# Mutating a minibinder against chorismate mutase

The target is chorismate mutase from Actinomycetes.

Target sequence: MHTSDLGSNTRGHSVLDSGTGAPAGLDIRLSTGQARTDIDNLDLGIISLLRMRREVSQRIQQARVQANGPKTDSDREADIARVYRSCFGDSGDEVAAAVLRVCRS

Starting binder: DQEVRMKTIGKFLKAVPMINKVRRYKAAGEEKKAKKNKKKVEKVLKKMRKDIKKLVLDPDMKEEFLSNIEFYEELIA

The predicted pose of the binder on its target:
Amino acid sequence: MHTSDLGSNTRGHSVLDSGTGAPAGLDIRLSTGQARTDIDNLDLGIISLLRMRREVSQRIQQARVQANGPKTDSDREADIARVYRSCFGDSGDEVAAAVLRVCRS
Amino acid sequence: DQEVRMKTIGKFLKAVPMINKVRRYKAAGEEKKAKKNKKKVEKVLKKMRKDIKKLVLDPDMKEEFLSNIEFYEELIA
Repeated sequence: MHTSDLGSNTRGHSVLDSGTGAPAGLDIRLSTGQARTDIDNLDLGIISLLRMRREVSQRIQQARVQANGPKTDSDREADIARVYRSCFGDSGDEVAAAVLRVCRS
Repeated sequence: DQEVRMKTIGKFLKAVPMINKVRRYKAAGEEKKAKKNKKKVEKVLKKMRKDIKKLVLDPDMKEEFLSNIEFYEELIA
């Protein structure tokens, strides 16, 4: 039994706008649309979590270096990437790599 | 200390829409609305900072939270 497919619903929104220059750092295009507002809030939330993750990660790396160990733990990083991949597939590997790169710095 | 971390993260996430509201008004050239909302956010951040400093917990964790408050303050500066 075939369920009817609903008509395509594209919001057709271009979210990028390079009008006036924003301050350096976090250059988020702000939107008055509800969906864009939701995305902006999710993005700042993600950024906030990444910043906190980075702070923790930097403390761990510093402690390992002070104990004459390697700065990073490659087995731990592989475990982390595996979780991301289980959620997002190959794109998850890319996200994990970027997250780990940000948190190493 | 895990419960304190998760609770504090929740407070930061609850503040996000207020932060972005200021940023939206600034981007739209709505300077009076941006200034009004900035003052509201500053009061919230000041209270959060005061509450964090009163917590009995690992000093490194306190610095982590206070650093994120500074980040939010920079976003609305």

Every structure and effect described here comes from computational prediction, not measurement.

## Val16Met

Problem: The starting binder is the first parent, and its Val16 rests against target Asn41 and Leu44. True or false: Val16Met is predicted to favor binding.

Solution: False; it is predicted to disfavor binding. The candidate has no reliable placement on the target, perhaps because methionine is too long for this spot.

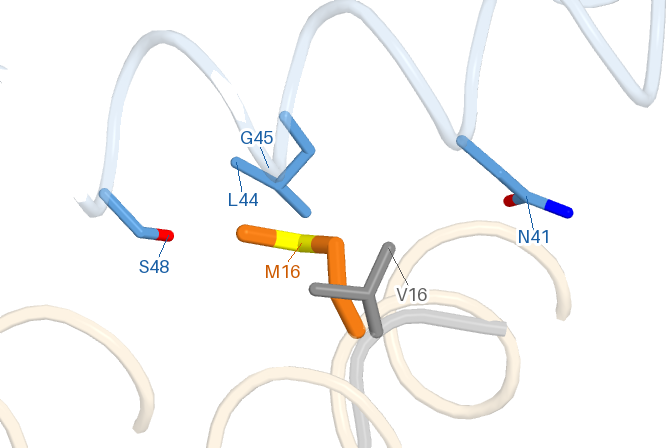
Val16Met laid onto the parent's pose, with the old side chain gray, the new one orange, and target Asn41, Leu44, Gly45 and Ser48 blue. These views use one predicted model apiece and draw its polar contacts as dashes; the text counts only contacts that most of the models share.

## Arg23Tyr

Problem: Arg23, in the binder's first helix, has no lasting contact with the target. Does Arg23Tyr improve predicted binding?

Solution: No, it makes predicted binding worse. How the candidate docks is uncertain, and the contacts do not explain the loss.

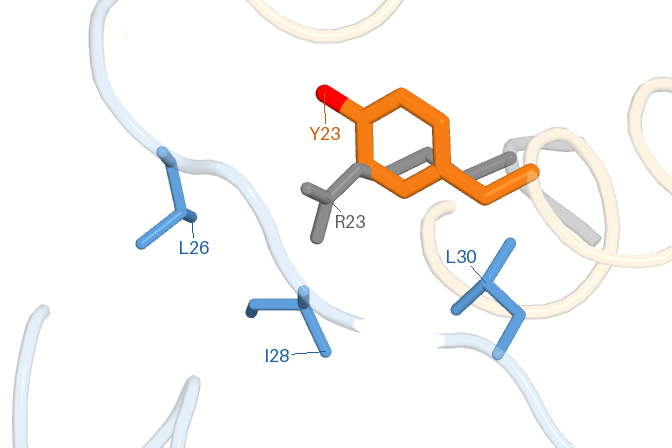
Arg23Tyr laid onto the parent's pose, with target Leu26, Ile28 and Leu30.

## Ile9Leu

Problem: Binder Ile9 lies against target Leu49 and Met52. What is the expected outcome of Ile9Leu?

Solution: Impaired predicted binding, with no dependable pose. The two side chains are hydrophobic and equal in size, so the position of the branch may matter.

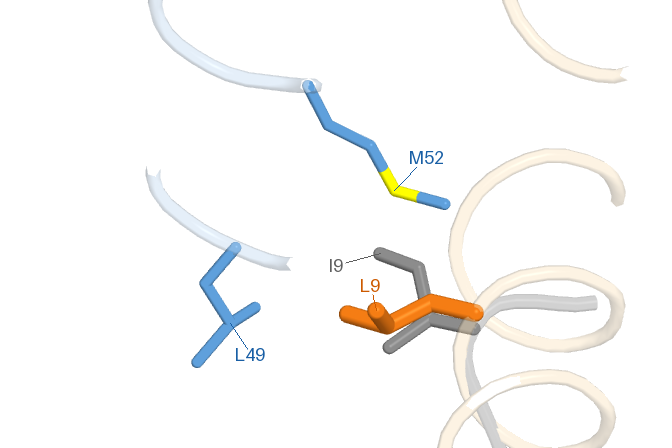
Ile9Leu with target Leu49 and Met52.

## Leu13Ser

Problem: Binder Leu13 covers target Gly45. Does Leu13Ser tend to improve or spoil modelled binding?

Solution: It tends to spoil it, leaving the predicted complex uncertain. Glycine's lack of a side chain leaves a hollow on a helix, which leucine probably fills better than small, polar serine.

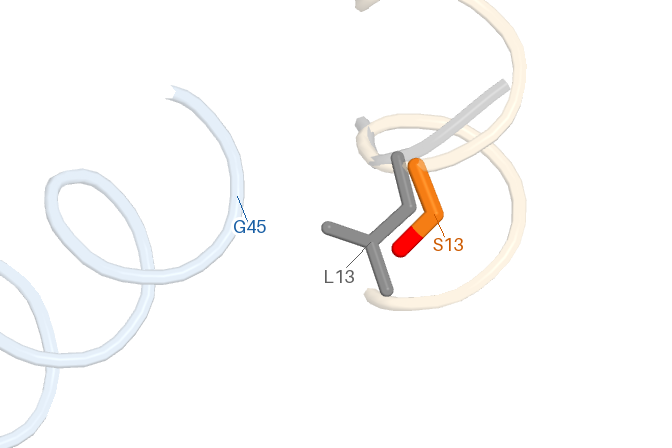
Leu13Ser with target Gly45.

## Phe71Tyr

Problem: Phe71, in the binder's third helix, meets target Leu44, Ile47 and Arg51. Is Phe71Tyr a gain or a loss for predicted binding?

Solution: Seemingly a loss. Tyrosine adds only a hydroxyl, and without a trustworthy pose, its cost in this parent goes unexplained.

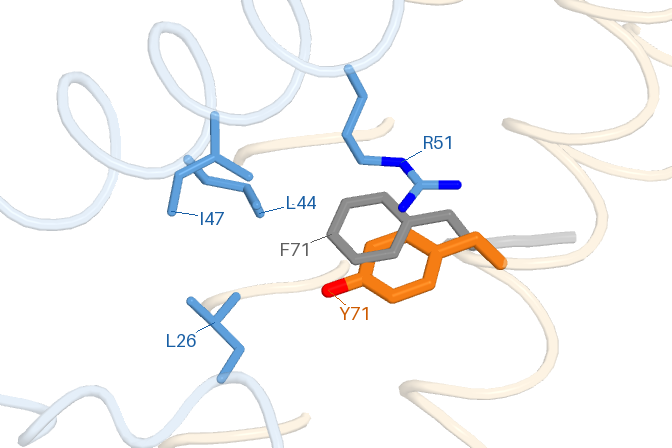
Phe71Tyr laid onto the parent's pose, with target Leu26, Leu44, Ile47 and Arg51.

## Val16Leu

Problem: Binder Val16 touches target Asn41 and Leu44. Is predicted binding better after Val16Leu, or not?

Solution: It is worse, and no clear binding mode emerges. Like methionine, leucine reaches farther than valine, which suggests that room here is limited.

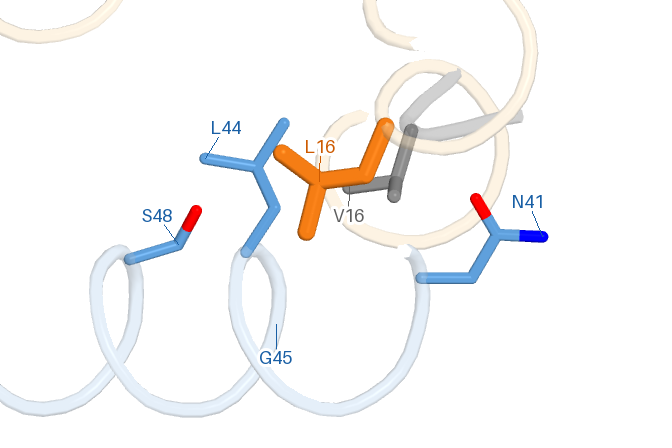
Val16Leu laid onto the parent's pose, with target Asn41, Leu44, Gly45 and Ser48.

## Asn68Glu

Problem: Asn68, in the binder's third helix, leans on target Met52. True or false: Asn68Glu is predicted to favor binding.

Solution: True, by a wide margin, and this candidate becomes the parent. Glu68 lies against target Ser48 and Arg51, forming a hydrogen bond with the serine and a salt bridge with the arginine. Its added reach and negative charge probably anchor the helix, outweighing the contact lost between binder Phe71 and target Leu44.

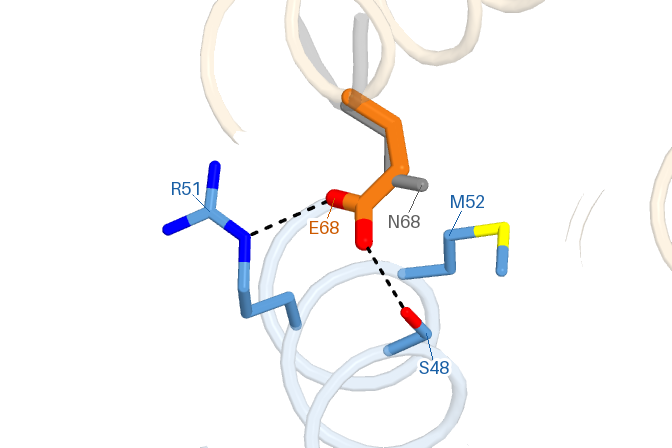
Asn68Glu with target Ser48, Arg51 and Met52.

## Asn20Arg

Problem: Binder Asn20 forms hydrogen bonds with target Asn41 and the backbone of target Asp40. Does Asn20Arg improve predicted binding?

Solution: No, it makes predicted binding far worse, and the candidate cannot be placed with confidence. Arginine can donate hydrogen bonds but is probably too long to reproduce those of the short amide.

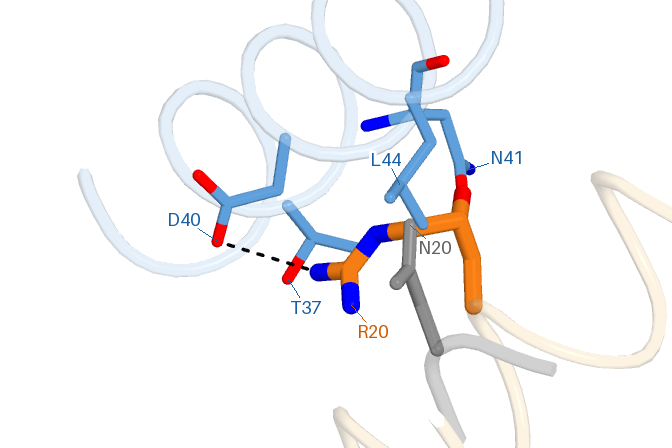
Asn20Arg with target Thr37, Asp40, Asn41 and Leu44.

## Pro17Gly

Problem: Binder Pro17 sits against target Asn41. What is the expected outcome of Pro17Gly?

Solution: Severely impaired predicted binding, with no settled pose. Glycine removes the ring and frees the backbone, and either change could unsettle this part of the interface.

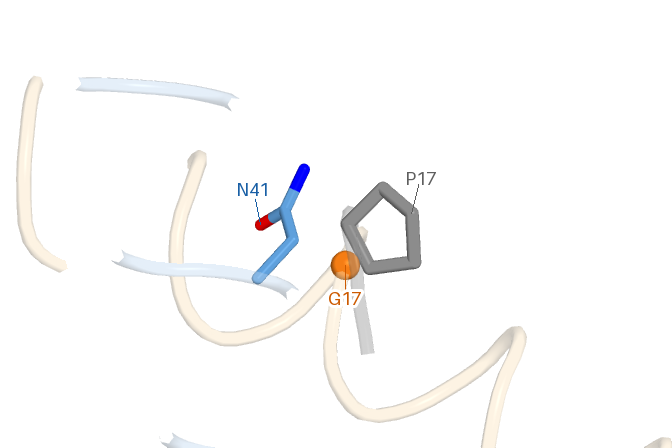
Pro17Gly laid onto the parent's pose, with target Asn41.

## Asn20Met

Problem: The parent's Asn20 hydrogen-bonds to the target's Asp40 backbone and Asn41. Does Asn20Met tend to improve or spoil modelled binding?

Solution: It tends to spoil it badly. Met20 touches target Asn41 and Leu44 without the hydrogen bonds, and the binder shifts. Its Leu13 replaces Ile9 against target Leu49, and its Pro17 leaves target Asn41. Taken with the arginine result, this suggests that asparagine's polar bonds hold the first helix in position.

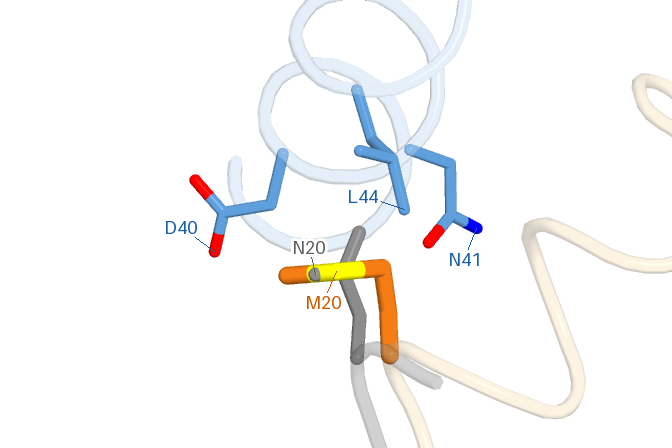
Asn20Met with target Asp40, Asn41 and Leu44.

## Arg24Tyr

Problem: Binder Arg24 only grazes target Thr37. Is Arg24Tyr a gain or a loss for predicted binding?

Solution: Seemingly a large loss, with no convincing docked arrangement. So faint an original contact does not explain the size of the effect.

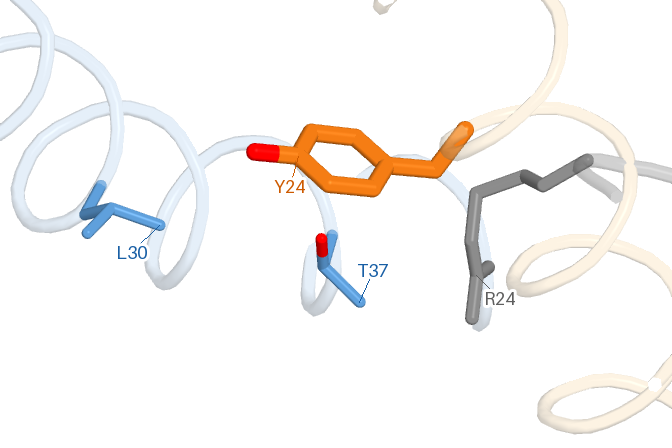
Arg24Tyr with target Leu30 and Thr37.

## Tyr72Gln

Problem: Binder Tyr72 shares a hydrogen bond with target Ser48. Is predicted binding better after Tyr72Gln, or not?

Solution: It is worse. Gln72 makes no consistent contact with the target, although binder Phe12 and Glu64 now touch target Met52. Glutamine can form hydrogen bonds, but it probably falls short of the serine.

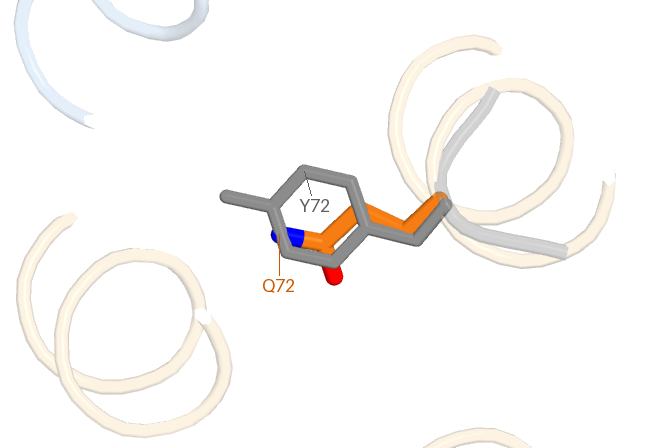
Tyr72Gln with the parent laid onto the new pose and no target residue near enough to draw.

## Tyr72Leu

Problem: The parent keeps Tyr72 and its hydrogen bond to target Ser48. True or false: Tyr72Leu is predicted to favor binding.

Solution: False; it is predicted to disfavor binding strongly. Leu72 merely brushes the serine, and packing is lost between binder Ile9 and target Leu49 and between binder Glu68 and target Arg51. The position seems to need both tyrosine's reach and its polar tip.

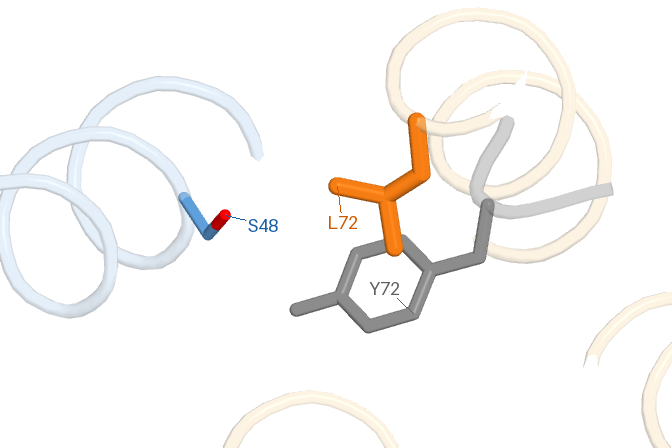
Tyr72Leu with target Ser48.

## Val16Ala

Problem: Binder Val16 nestles against target Asn41 and Leu44. Does Val16Ala improve predicted binding?

Solution: No, it makes predicted binding worse. Ala16 keeps target Leu44 but loses Asn41. New contacts from binder Phe12 and Glu64 to target Met52, and from binder Asn20 to target Asp40, do not compensate. Since longer residues also fare worse in the starting binder, valine appears to match the available space.

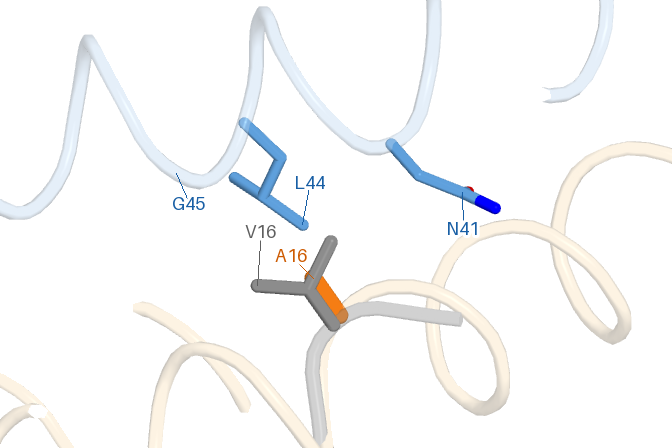
Val16Ala with target Asn41, Leu44 and Gly45.

## Glu64Arg

Problem: In the current parent, Glu64 lies against target Glu55. What is the expected outcome of Glu64Arg?

Solution: Greatly impaired predicted binding. Arg64 touches target Glu55 and Val56 but forms no salt bridge. Binder Leu13 takes over target Leu49 from Ile9, and binder Arg5 is no longer close to target Arg59. One possible cause of the loss is that the new positive charge sits poorly near that same target arginine.

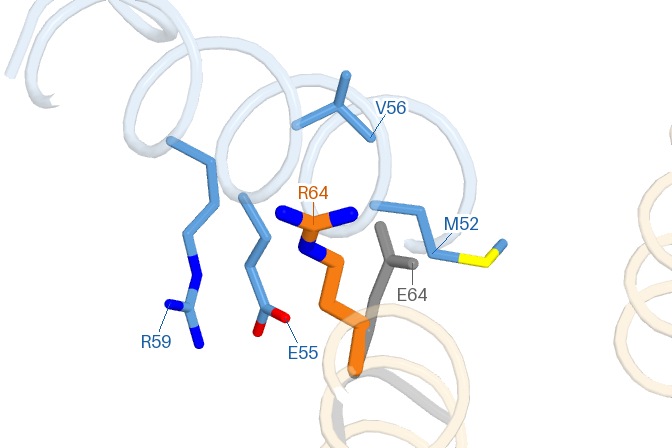
Glu64Arg with target Met52, Glu55, Val56 and Arg59.

## Phe71Met

Problem: Binder Phe71 now rests on target Ile47 and Arg51. Does Phe71Met tend to improve or spoil modelled binding?

Solution: It tends to spoil it severely, and the pose becomes unreliable. Methionine is hydrophobic too, but its flexible chain is probably a poor substitute for a broad, flat ring.

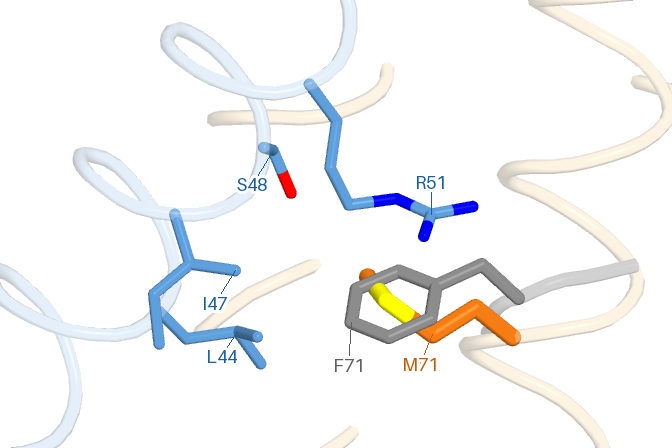
Phe71Met with target Leu44, Ile47, Ser48 and Arg51.

## Glu64Ile

Problem: Binder Glu64 touches target Glu55. Is Glu64Ile a gain or a loss for predicted binding?

Solution: Seemingly a gain, and this candidate becomes the parent, keeping Asn68Glu. Ile64 fits against target Met52, Glu55, Val56 and Arg59. Binder Met61 gains contact with target Val56, and binder Asn20 with target Leu44.

The changes at binder Arg5, Ile9 and Leu13 match those seen with Glu64Arg, so they are unlikely to explain the gain alone. More plausibly, an uncharged side chain suits a patch where nonpolar groups lie among charges of both signs.

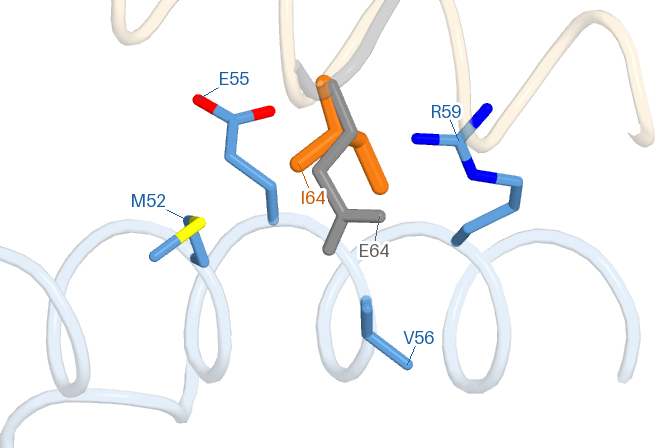
Glu64Ile with the parent laid onto the new pose, showing target Met52, Glu55, Val56 and Arg59.

## Pro17Leu

Problem: Binder Pro17 still meets target Asn41. Is predicted binding better after Pro17Leu, or not?

Solution: It is worse. Leu17 touches the same asparagine, so the contacts offer no explanation. With glycine also losing here, proline's compact ring or its effect on helix shape may be what counts.

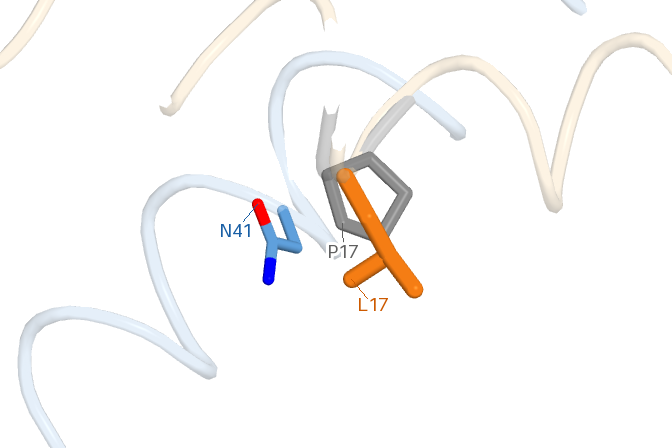
Pro17Leu with target Asn41.

## Phe71Tyr with Glu64Ile/Asn68Glu

Problem: In the Glu64Ile/Asn68Glu parent, Phe71 contacts target Ile47 and Arg51. True or false: Phe71Tyr is predicted to favor binding.

Solution: False; predicted binding is about the same, and the parent stays. Tyr71 keeps the same partners, presumably through its ring. This mutation is a loss in the starting binder, so its effect appears to depend on the surrounding interface.

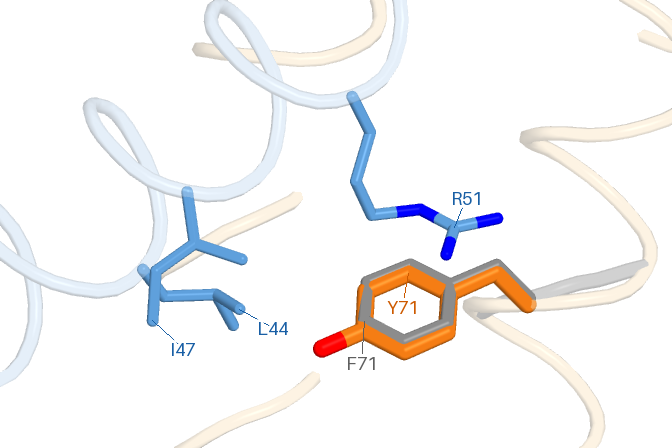
Phe71Tyr with target Leu44, Ile47 and Arg51.

## The best design and what the target wants

The best design carries Glu64Ile/Asn68Glu. It has a confidently modelled interface and is predicted to bind far better than the starting binder.

Final sequence: DQEVRMKTIGKFLKAVPMINKVRRYKAAGEEKKAKKNKKKVEKVLKKMRKDIKKLVLDPDMKEIFLSEIEFYEELIA

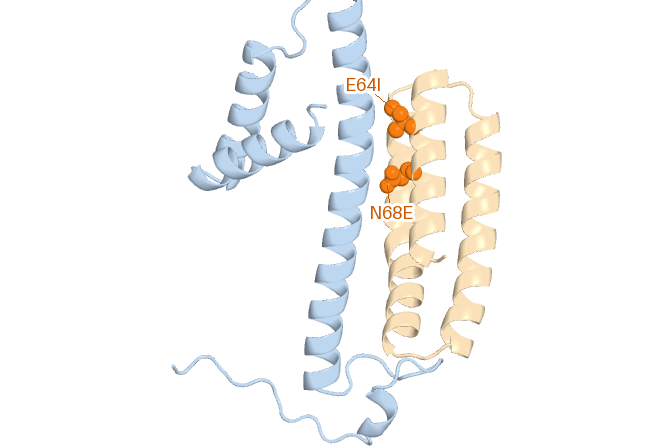
The final complex, with the target pale blue, the binder pale orange, and the side chains changed by Glu64Ile/Asn68Glu as orange spheres.

On the binder's first helix, the predictions favor closely fitted side chains: Ile9 on target Met52, Leu13 over target Gly45 and Leu49, Val16 against target Asn41 and Leu44, and Pro17 beside target Asn41. Binder position 20 does best with asparagine's short amide, bonded to the target's Asp40 backbone and Asn41.

On the third helix, they favor hydrophobic Ile64 by target Met52 and Val56, and acidic Glu68 linking target Ser48 and Arg51. They also favor an aromatic ring at binder position 71, over target Ile47 and Arg51, and a tyrosine at 72 that reaches target Ser48.

The predictions argue against resizing binder Val16, shrinking Leu13, putting arginine at 64 or removing the rings at 71 and 72. They also favor keeping binder Ile9, Pro17 and Asn20, along with Arg23 and Arg24, where tyrosine is costly even though the arginines make little contact with the target.